**Client:** One helical glutamate on my target, a putative cytoplasmic protein from Enterobacteriaceae, is surrounded by side chains from both chains of my antibody Fv.

The target sequence is: MNDYGDLPLTVLFTSQQIIIETYICPANTIRNTAEFNVFLLRNQKVLPLSSVGITRVKQEEYYVTFGALSLNSSLDDVTLEITTLIENALDIVEITQDYLQE

The starting Fv is: VH: EVQLVQSGAEVKKPGASVKVSCKASGYTFNNYAIHWVRQAPGQGLEWIGGIYPHLNVTVYRRKFQGRVTMTADTSTSTVYMELSSLRSEDTAVYYCARLSKETYAFVWGQGTLVTVSS VL: DVQVTQSPSSLSASVGDRVTITCRSSQSVTGGLLPNLLSWYLHKPGKAPQLLIYEASNRASGVPDRFSGSGSGTDFTLTISSLQPEDFATYYCMQRLRIHYTFGQGTKVEIK

Computed backbone of the complex, before any changes:
């Protein structure tokens, strides 16, 4: 297992689930969001234990990866989700290079 | 054109640290990760890890965890790799590399020889 | 950890010979967001590695037609159809699986 440095994670407890999320990049850095969004929607199932979305923070949109876990999840389940989410996020970051504004 | 220019050769004693620099040009520095690969004499190529400057995130191969630190200086478009607690088996040529957007293969720096000897 | 094994570790050949090098990964390289993230490099002492083949089968710009790559899943092959004097070098495959990179141990091609 590799060390991932200080990638910020958000953990949110709702009444129904635990959401673990990390931000990838601002949407405004992507040259063609329609093209990128379709690519993500078609291919995100190959990302284990994670989904990709867009979230709004203070009038700006960001691409995020996130996972949703049962409130009954074990520590091992949460640990696996966090580790997997980080790897998925970095995988997405390297692929965004095809879609960045030049 | 993409260029990665590394600092010069180093000679170090066992137990010391070495810090190798890699100055990038020809592209938007923050948009790409920089990876480090080494080759010890008579050995194959070995990936050490990478840094993602815009996220301030590093990934290290487990073998190097705890001994390697990678940092980036956006103002000079330079990444650094520091390897501590050096051993003779750390003697190698160290390369920085960036993934090519078109091929997803490495574009390489010229290499930095680090020699660890008593 | 993914392991990548090249075969053979070394070989001796003459100019004009057909050379085949194989690369076998302990895990499939077709997973993740991009297919066939396996590349082949030529490496000579004192020089940086030179890209030959990307995405398993695509020749890099400026690489002669005598170099070809094939394979998928866990088994990949680099072929040099007619070996030239400048081709005596060490060859490496590299697998990218998500964010991790693994090189084969290398194949040294020497003059017979």
């Amino acid at each position: 297992m590799n060390d991932y440095g200080d990638l910020p994670l958000t953990v949110l407890f709702t009444s129904q689930q635990i959401i673990i999320e990390t931000y990838i990049c601002p949407a405004n850095t992507i040259r063609n969001t329609a093209e990128f969004n379709v690519f993500l929607l078609r291919n995100q199932k190959v990302l284990p234990l994670s989904s990709v979305g867009i979230t709004r923070v203070k009038q700006e949109e960001y691409y995020v990866t996130f996972g949703a876990l049962s409130l009954n999840s074990s520590l091992d389940d949460v640990t696996l989700e966090i580790t997997t989410l980080i790897e998925n996020a970095l995988d997405i970051v390297e692929i965004t290079q095809d879609y960045l504004q030049e | 054109e993409v260029q990665l220019v590394q600092s010069g050769a180093e000679v170090k004693k066992p137990g010391a640290s070495v810090k190798v620099s890699c100055k990038a040009s020809g592209y938007t520095f923050n948009n790409y990760a920089i990876h480090w690969v080494r080759q010890a004499p008579g050995q194959g190529l070995e990936w050490i890890g990478g840094i993602y400057p815009h996220l301030n995130v590093t990934v290290y191969r487990r073998k190097f965890q705890g001994r390697v630190t990678m940092t980036a200086d956006t103002s000079t478009s330079t990444v650094y790799m520091e390897l501590s607690s050096l051993r003779s088996e750390d003697t190698a040529v160290y390369y920085c590399a960036r993934l090519s957007k078109e091929t997803y293969a490495f574009v390489w720096g010229q290499g930095t020889l680090v020699t660890v000897s008593s | 950890d993914v392991q990548v094994t090249q075969s053979p570790s070394s070989l001796s050949a003459s100019v004009g010979d057909r050379v085949t090098i194989t690369c076998r990964s302990s895990q499939s390289v077709t997973g993740g967001l991009l297919p066939n993230l396996l590349s082949w490099y030529l490496h000579k002492p004192g020089k940086a590695p030179q890209l030959l083949i990307y995405e398993a089968s695509n020749r890099a710009s400026g690489v002669p037609d005598r170099f070809s790559g094939s394979g998928s899943g866990t088994d990949f092959t680099l072929t040099i159809s007619s070996l030239q004097p400048e081709d005596f070098a060490t060859y490496y495959c590299m697998q990218r699986l998500r964010i991790h990179y693994t090189f084969g141990q290398g194949t040294k091609v020497e003059i017979k």

**Consultant:** That is target E94. It hydrogen-bonds to heavy-chain H35 and Y52 and light-chain Y101, and forms a salt bridge with light-chain R96. Every structure and outcome here is predicted, not measured. Numbering is sequential along each chain, and residues without a heavy-chain or light-chain label belong to the target.

**Client:** What does heavy-chain K101P + light-chain I99M do?

**Consultant:** The calculation disfavors it. Heavy-chain K101 sits near the similarly charged R31, while light-chain I99 rests against Y4, E87, L90 and D91. The variant cannot be placed reliably, so contacts cannot show which replacement hurts.

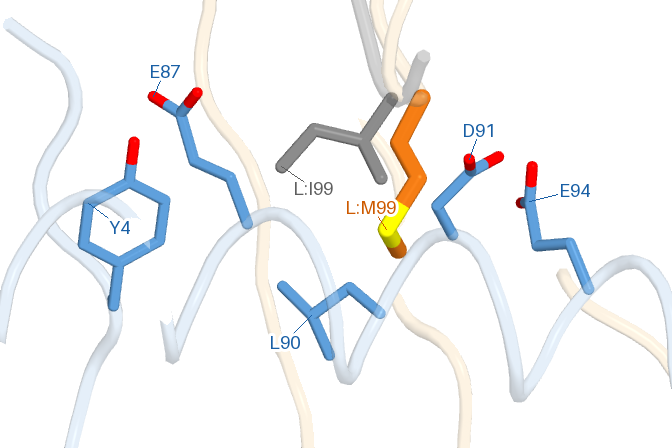
Light-chain I99M is overlaid on the parent pose near Y4 and L90, with the old side chain gray, the new orange and target residues blue. In every panel, a dashed line is a polar contact in that particular model; the text follows the consensus of the predictions, so the two can differ.

**Client:** And light-chain R98Y + I99M?

**Consultant:** Predicted binding is weaker, with no dependable pose. Light-chain R98 pairs with E87 and hydrogen-bonds to N88, and tyrosine lacks its charge. That may matter, although the methionine common to both variants is also suspect.

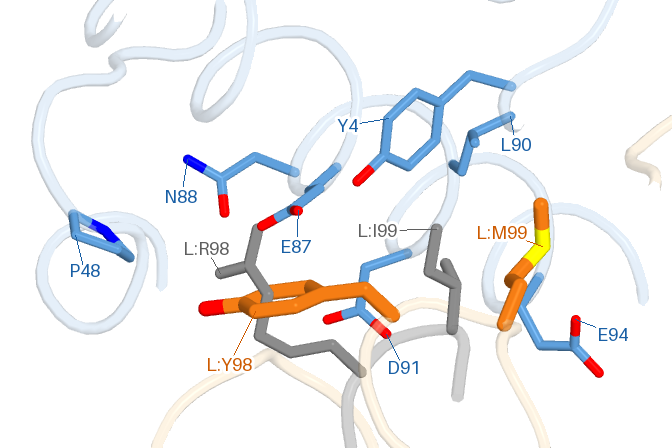
Light-chain R98Y + I99M appears with E87, N88, L90 and D91.

**Client:** How about heavy-chain L55V + N56G?

**Consultant:** This is favored and becomes the parent sequence. In CDR-H2, valine keeps leucine's contact with V93, and glycine, like asparagine, only grazes D6. Heavy-chain N31 and A33 gain hydrogen bonds to Q101 and Q97 respectively, while heavy-chain H35 loses its bond to E94. The benefit may therefore be indirect.

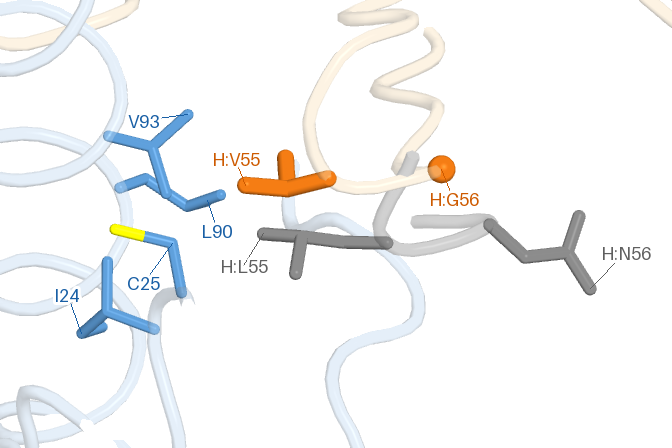
Heavy-chain L55V + N56G is shown with L90 and V93.

**Client:** What of heavy-chain Y32K + light-chain L33G?

**Consultant:** It is inferior by the score. The lysine adds a salt bridge to D98, but glycine gives up leucine's packing against N43, L47, I92 and I95, and the pose moves. Uncovering that largely hydrophobic patch probably outweighs the new charge pair.

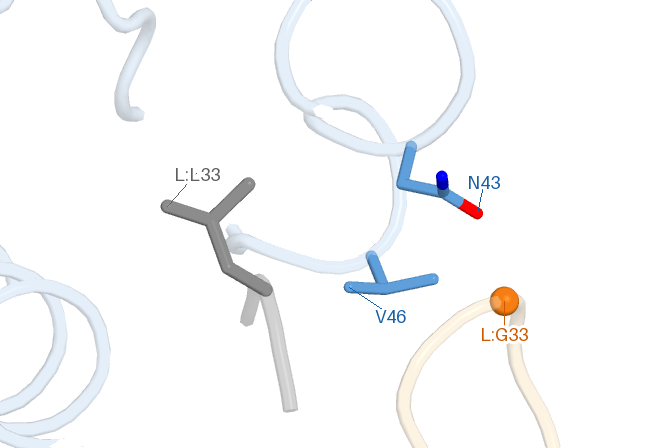
Light-chain L33G is shown near N43 and V46, with the parent overlaid on the new pose.

**Client:** Heavy-chain V57H + light-chain L33M + I99L?

**Consultant:** That is computed to be unfavorable. Histidine adds Y23, methionine adds F39 and V46, and leucine stays on L90. However, heavy-chain Y32 leaves Q97 and light-chain R98 loses its bond to the E87 backbone. Touching more residues need not mean fitting better.

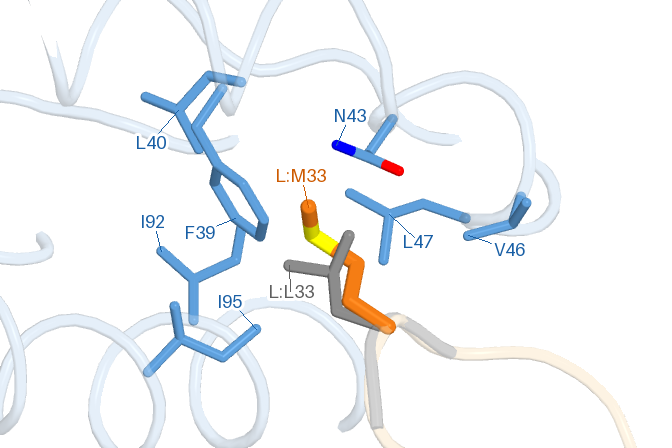
Light-chain L33M appears among F39, N43, V46, L47 and I95.

**Client:** How does heavy-chain Y32L + Y104P fare?

**Consultant:** Its predicted binding is weaker. Leucine hardly reaches Q97, where the ring lies in the parent, and proline cannot supply tyrosine's hydrogen bond to D98. Either loss could be responsible.

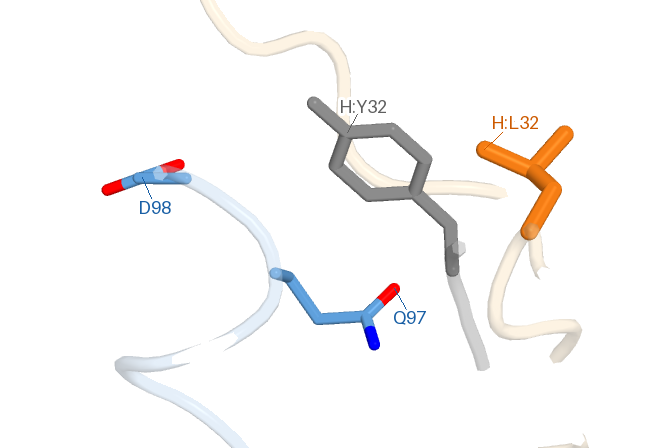
Heavy-chain Y32L is drawn with Q97 and D98.

**Client:** And heavy-chain N31S + H54F + G56N?

**Consultant:** The calculation disfavors it. Serine loses the bond to the Q101 backbone and most contact with L100. Phenylalanine lies against V93 and Q97 but cannot make histidine's hydrogen bond to T96, and the new asparagine has no stable partner. The lost polar contacts are a plausible cause.

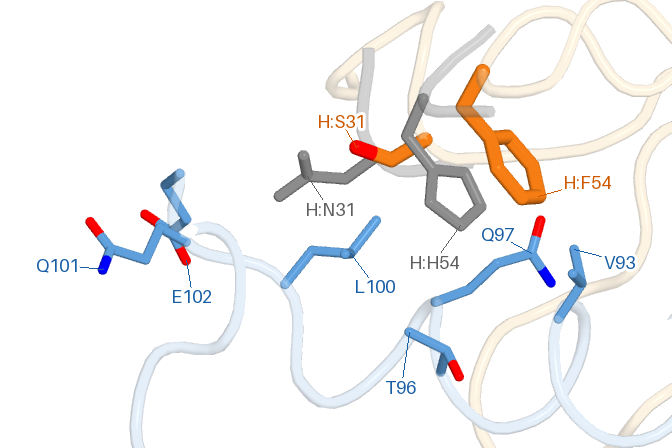
Heavy-chain H54F + N31S is shown with T96, Q97, L100 and Q101.

**Client:** What happens with heavy-chain I51M + H54W?

**Consultant:** Predicted binding is stronger, making this the parent sequence. Tryptophan, which also has a ring NH, keeps the T96 bond and L100 contact while reaching V93 and Q97. Neither isoleucine nor methionine steadily touches the target, though an indirect contribution remains possible.

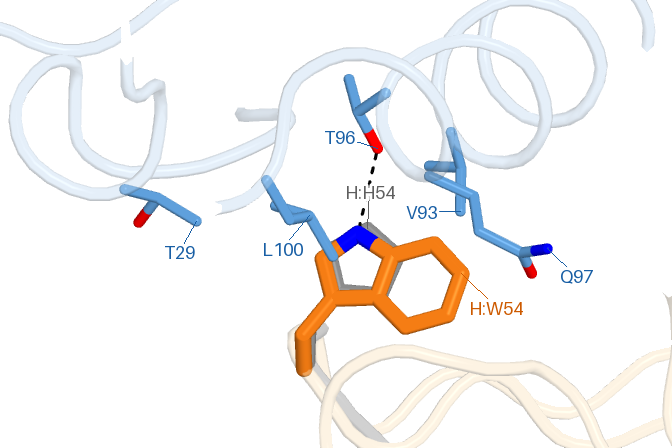
Heavy-chain H54W appears beside V93, T96, Q97 and L100.

**Client:** Heavy-chain N31F + Y52K + Y104N?

**Consultant:** It is strongly disfavored, and no reliable pose emerges. The replaced side chains hydrogen-bond to the Q101 backbone, E94 and D98 respectively, and all provide packing. Disturbing them together probably removes too much support.

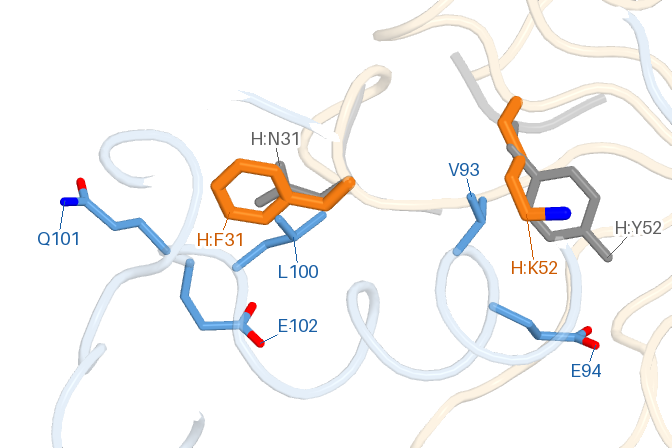
Heavy-chain Y52K + N31F is overlaid on the parent pose near V93, E94 and L100.

**Client:** How about heavy-chain Y32T + light-chain G32K + R96N?

**Consultant:** Predicted binding is much weaker. Lysine reaches V46 and P48, where glycine offers little packing, but threonine loses Q97 and asparagine loses arginine's salt bridges to D91 and E94. Removing that positive charge from an acidic surface is a likely cost, though it is not isolated.

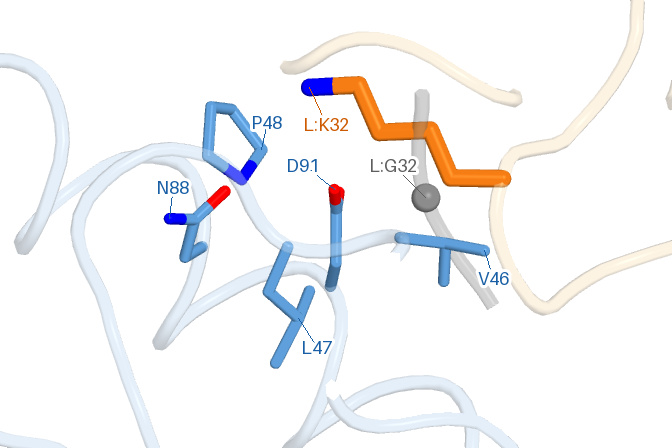
Light-chain G32K is drawn with V46, L47 and P48.

**Client:** And heavy-chain T28I + light-chain Y101L?

**Consultant:** This variant is inferior by the score. Isoleucine settles against E102, which threonine only brushes, but leucine has no hydroxyl to bond with E94. The added packing apparently fails to compensate.

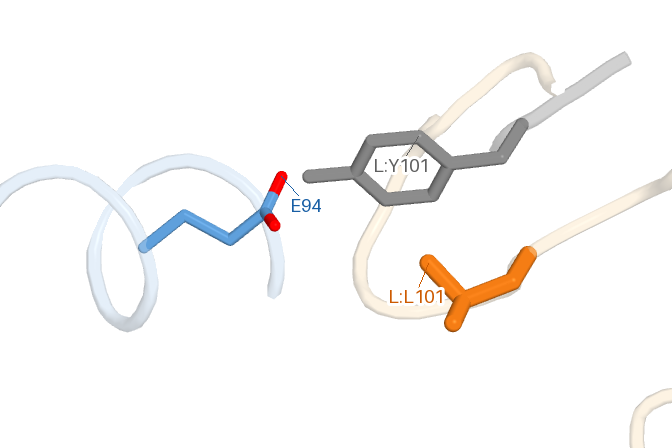
Light-chain Y101L is shown with E94.

**Client:** What does heavy-chain W54L + light-chain H100L give?

**Consultant:** It is computed to be very unfavorable. The heavy-chain leucine keeps V93 and L100 but loses Q97 and the T96 bond. The light-chain leucine trades a hydrogen bond to E87 for contact with N2. Nonpolar contact seems a poor substitute at one or both sites.

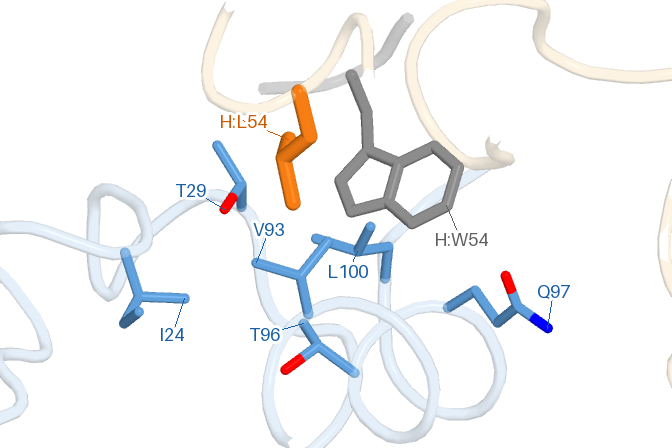
Heavy-chain W54L appears with V93, T96, Q97 and L100.

**Client:** Heavy-chain L99R + light-chain R98G?

**Consultant:** The calculation heavily disfavors it and yields no trustworthy pose. Heavy-chain L99 lies against E94, where arginine may not fit despite its complementary charge. Glycine also removes the side chain that engages E87, N88 and D91. The two effects cannot be separated.

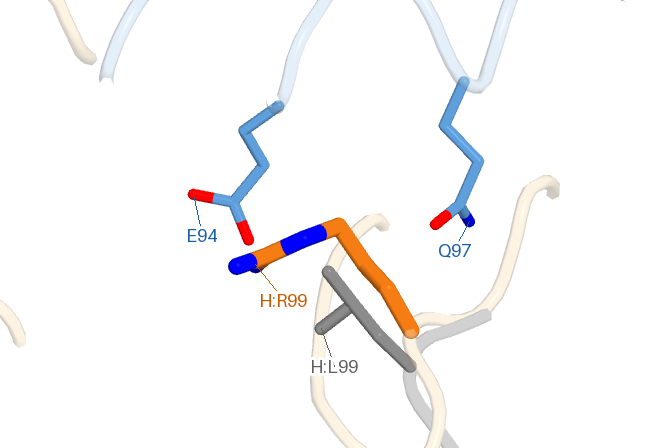
Heavy-chain L99R is overlaid on the parent pose beside E94 and Q97.

**Client:** What about heavy-chain W54L + T58R + light-chain R98N?

**Consultant:** Weaker binding is predicted. The new arginine forms a salt bridge with D6 in place of a backbone bond to G5. Leucine again loses T96, and asparagine touches E87 without the former bonds to it, N88 or D91. Those losses seem to dominate.

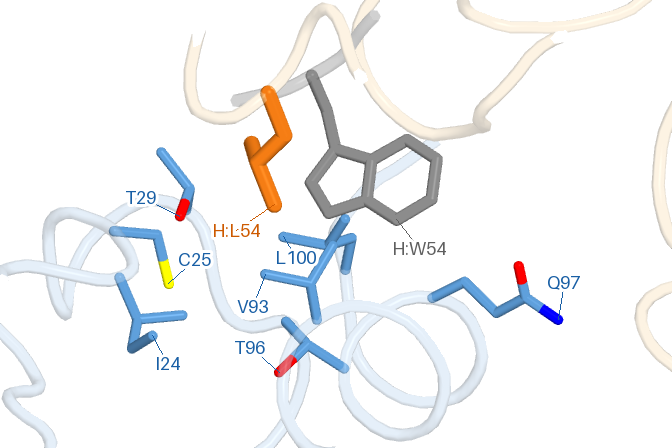
Heavy-chain W54L is drawn with I24, T96 and L100.

**Client:** And heavy-chain W54H + G56N + light-chain I99T?

**Consultant:** It is superior by the score and becomes the parent sequence. Histidine retains T96 and L100, asparagine has no steady contact, and threonine keeps isoleucine's contact with L90. Elsewhere, heavy-chain T28 bonds to E102 and light-chain R98 regains its E87 salt bridge, while heavy-chain Y104 loses its D98 bond. These mixed changes do not clearly explain the gain.

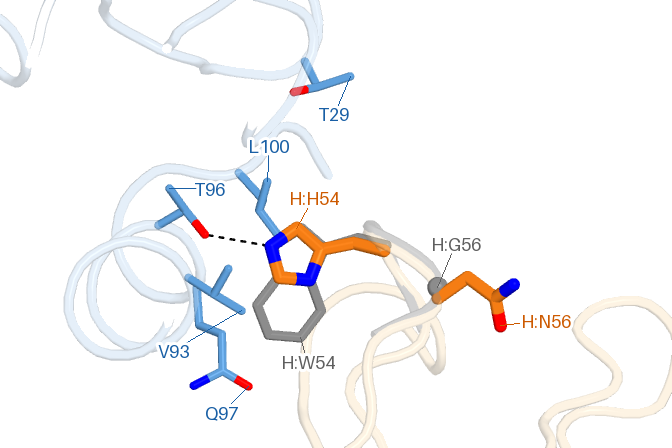
Heavy-chain W54H + G56N is shown with V93, T96 and L100.

**Client:** How does heavy-chain N31W + light-chain G31I fare?

**Consultant:** Predicted binding is far weaker. Tryptophan keeps L100 and reaches C25 and T29 but forfeits the Q101 backbone bond, while isoleucine loses glycine's faint contact with V46 and P48. Heavy-chain T28 and A33 also lose hydrogen bonds, suggesting that the added bulk displaces CDR-H1.

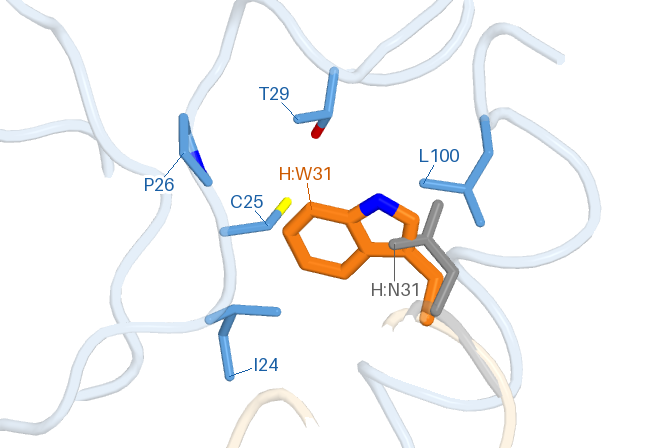
Heavy-chain N31W is shown near C25, T29 and L100, with the parent overlaid on the new pose.

**Client:** Which sequence ranks highest overall?

**Consultant:** The parent sequence produced by heavy-chain W54H + G56N + light-chain I99T does, with far stronger predicted binding than the start and a confidently modelled interface. Its net replacements are heavy-chain I51M + L55V + light-chain I99T.

Its sequence is: VH: EVQLVQSGAEVKKPGASVKVSCKASGYTFNNYAIHWVRQAPGQGLEWIGGMYPHVNVTVYRRKFQGRVTMTADTSTSTVYMELSSLRSEDTAVYYCARLSKETYAFVWGQGTLVTVSS VL: DVQVTQSPSSLSASVGDRVTITCRSSQSVTGGLLPNLLSWYLHKPGKAPQLLIYEASNRASGVPDRFSGSGSGTDFTLTISSLQPEDFATYYCMQRLRTHYTFGQGTKVEIK

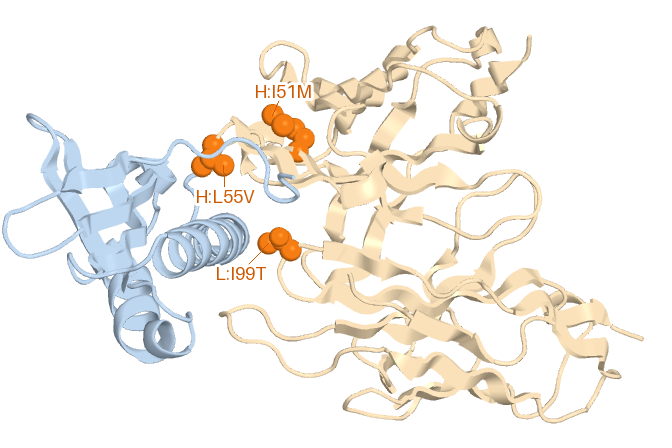
The final complex shows the target in pale blue and the binder in pale orange, with side chains that differ from the start as orange spheres.

**Client:** So what does this target want from a binder?

**Consultant:** The predictions favor positive charges and hydrogen-bond donors along its acidic helix: light-chain R96 and heavy-chain Y52 at E94, and light-chain R98 at E87, N88 and D91. They favor modest side chains on the hydrophobic spots, with light-chain L33 at L47 and I95, heavy-chain V55 at V93 and light-chain T99 at L90. Toward the target's C-terminus, they prefer a ring that can hydrogen-bond to T96, histidine or tryptophan, at heavy-chain position 54, and compact heavy-chain N31 by Q101.

They disfavor variants that remove those arginines, replace the interface tyrosines, or trade hydrogen bonds for nonpolar bulk. Since every variant combines replacements, each single-position preference remains an inference.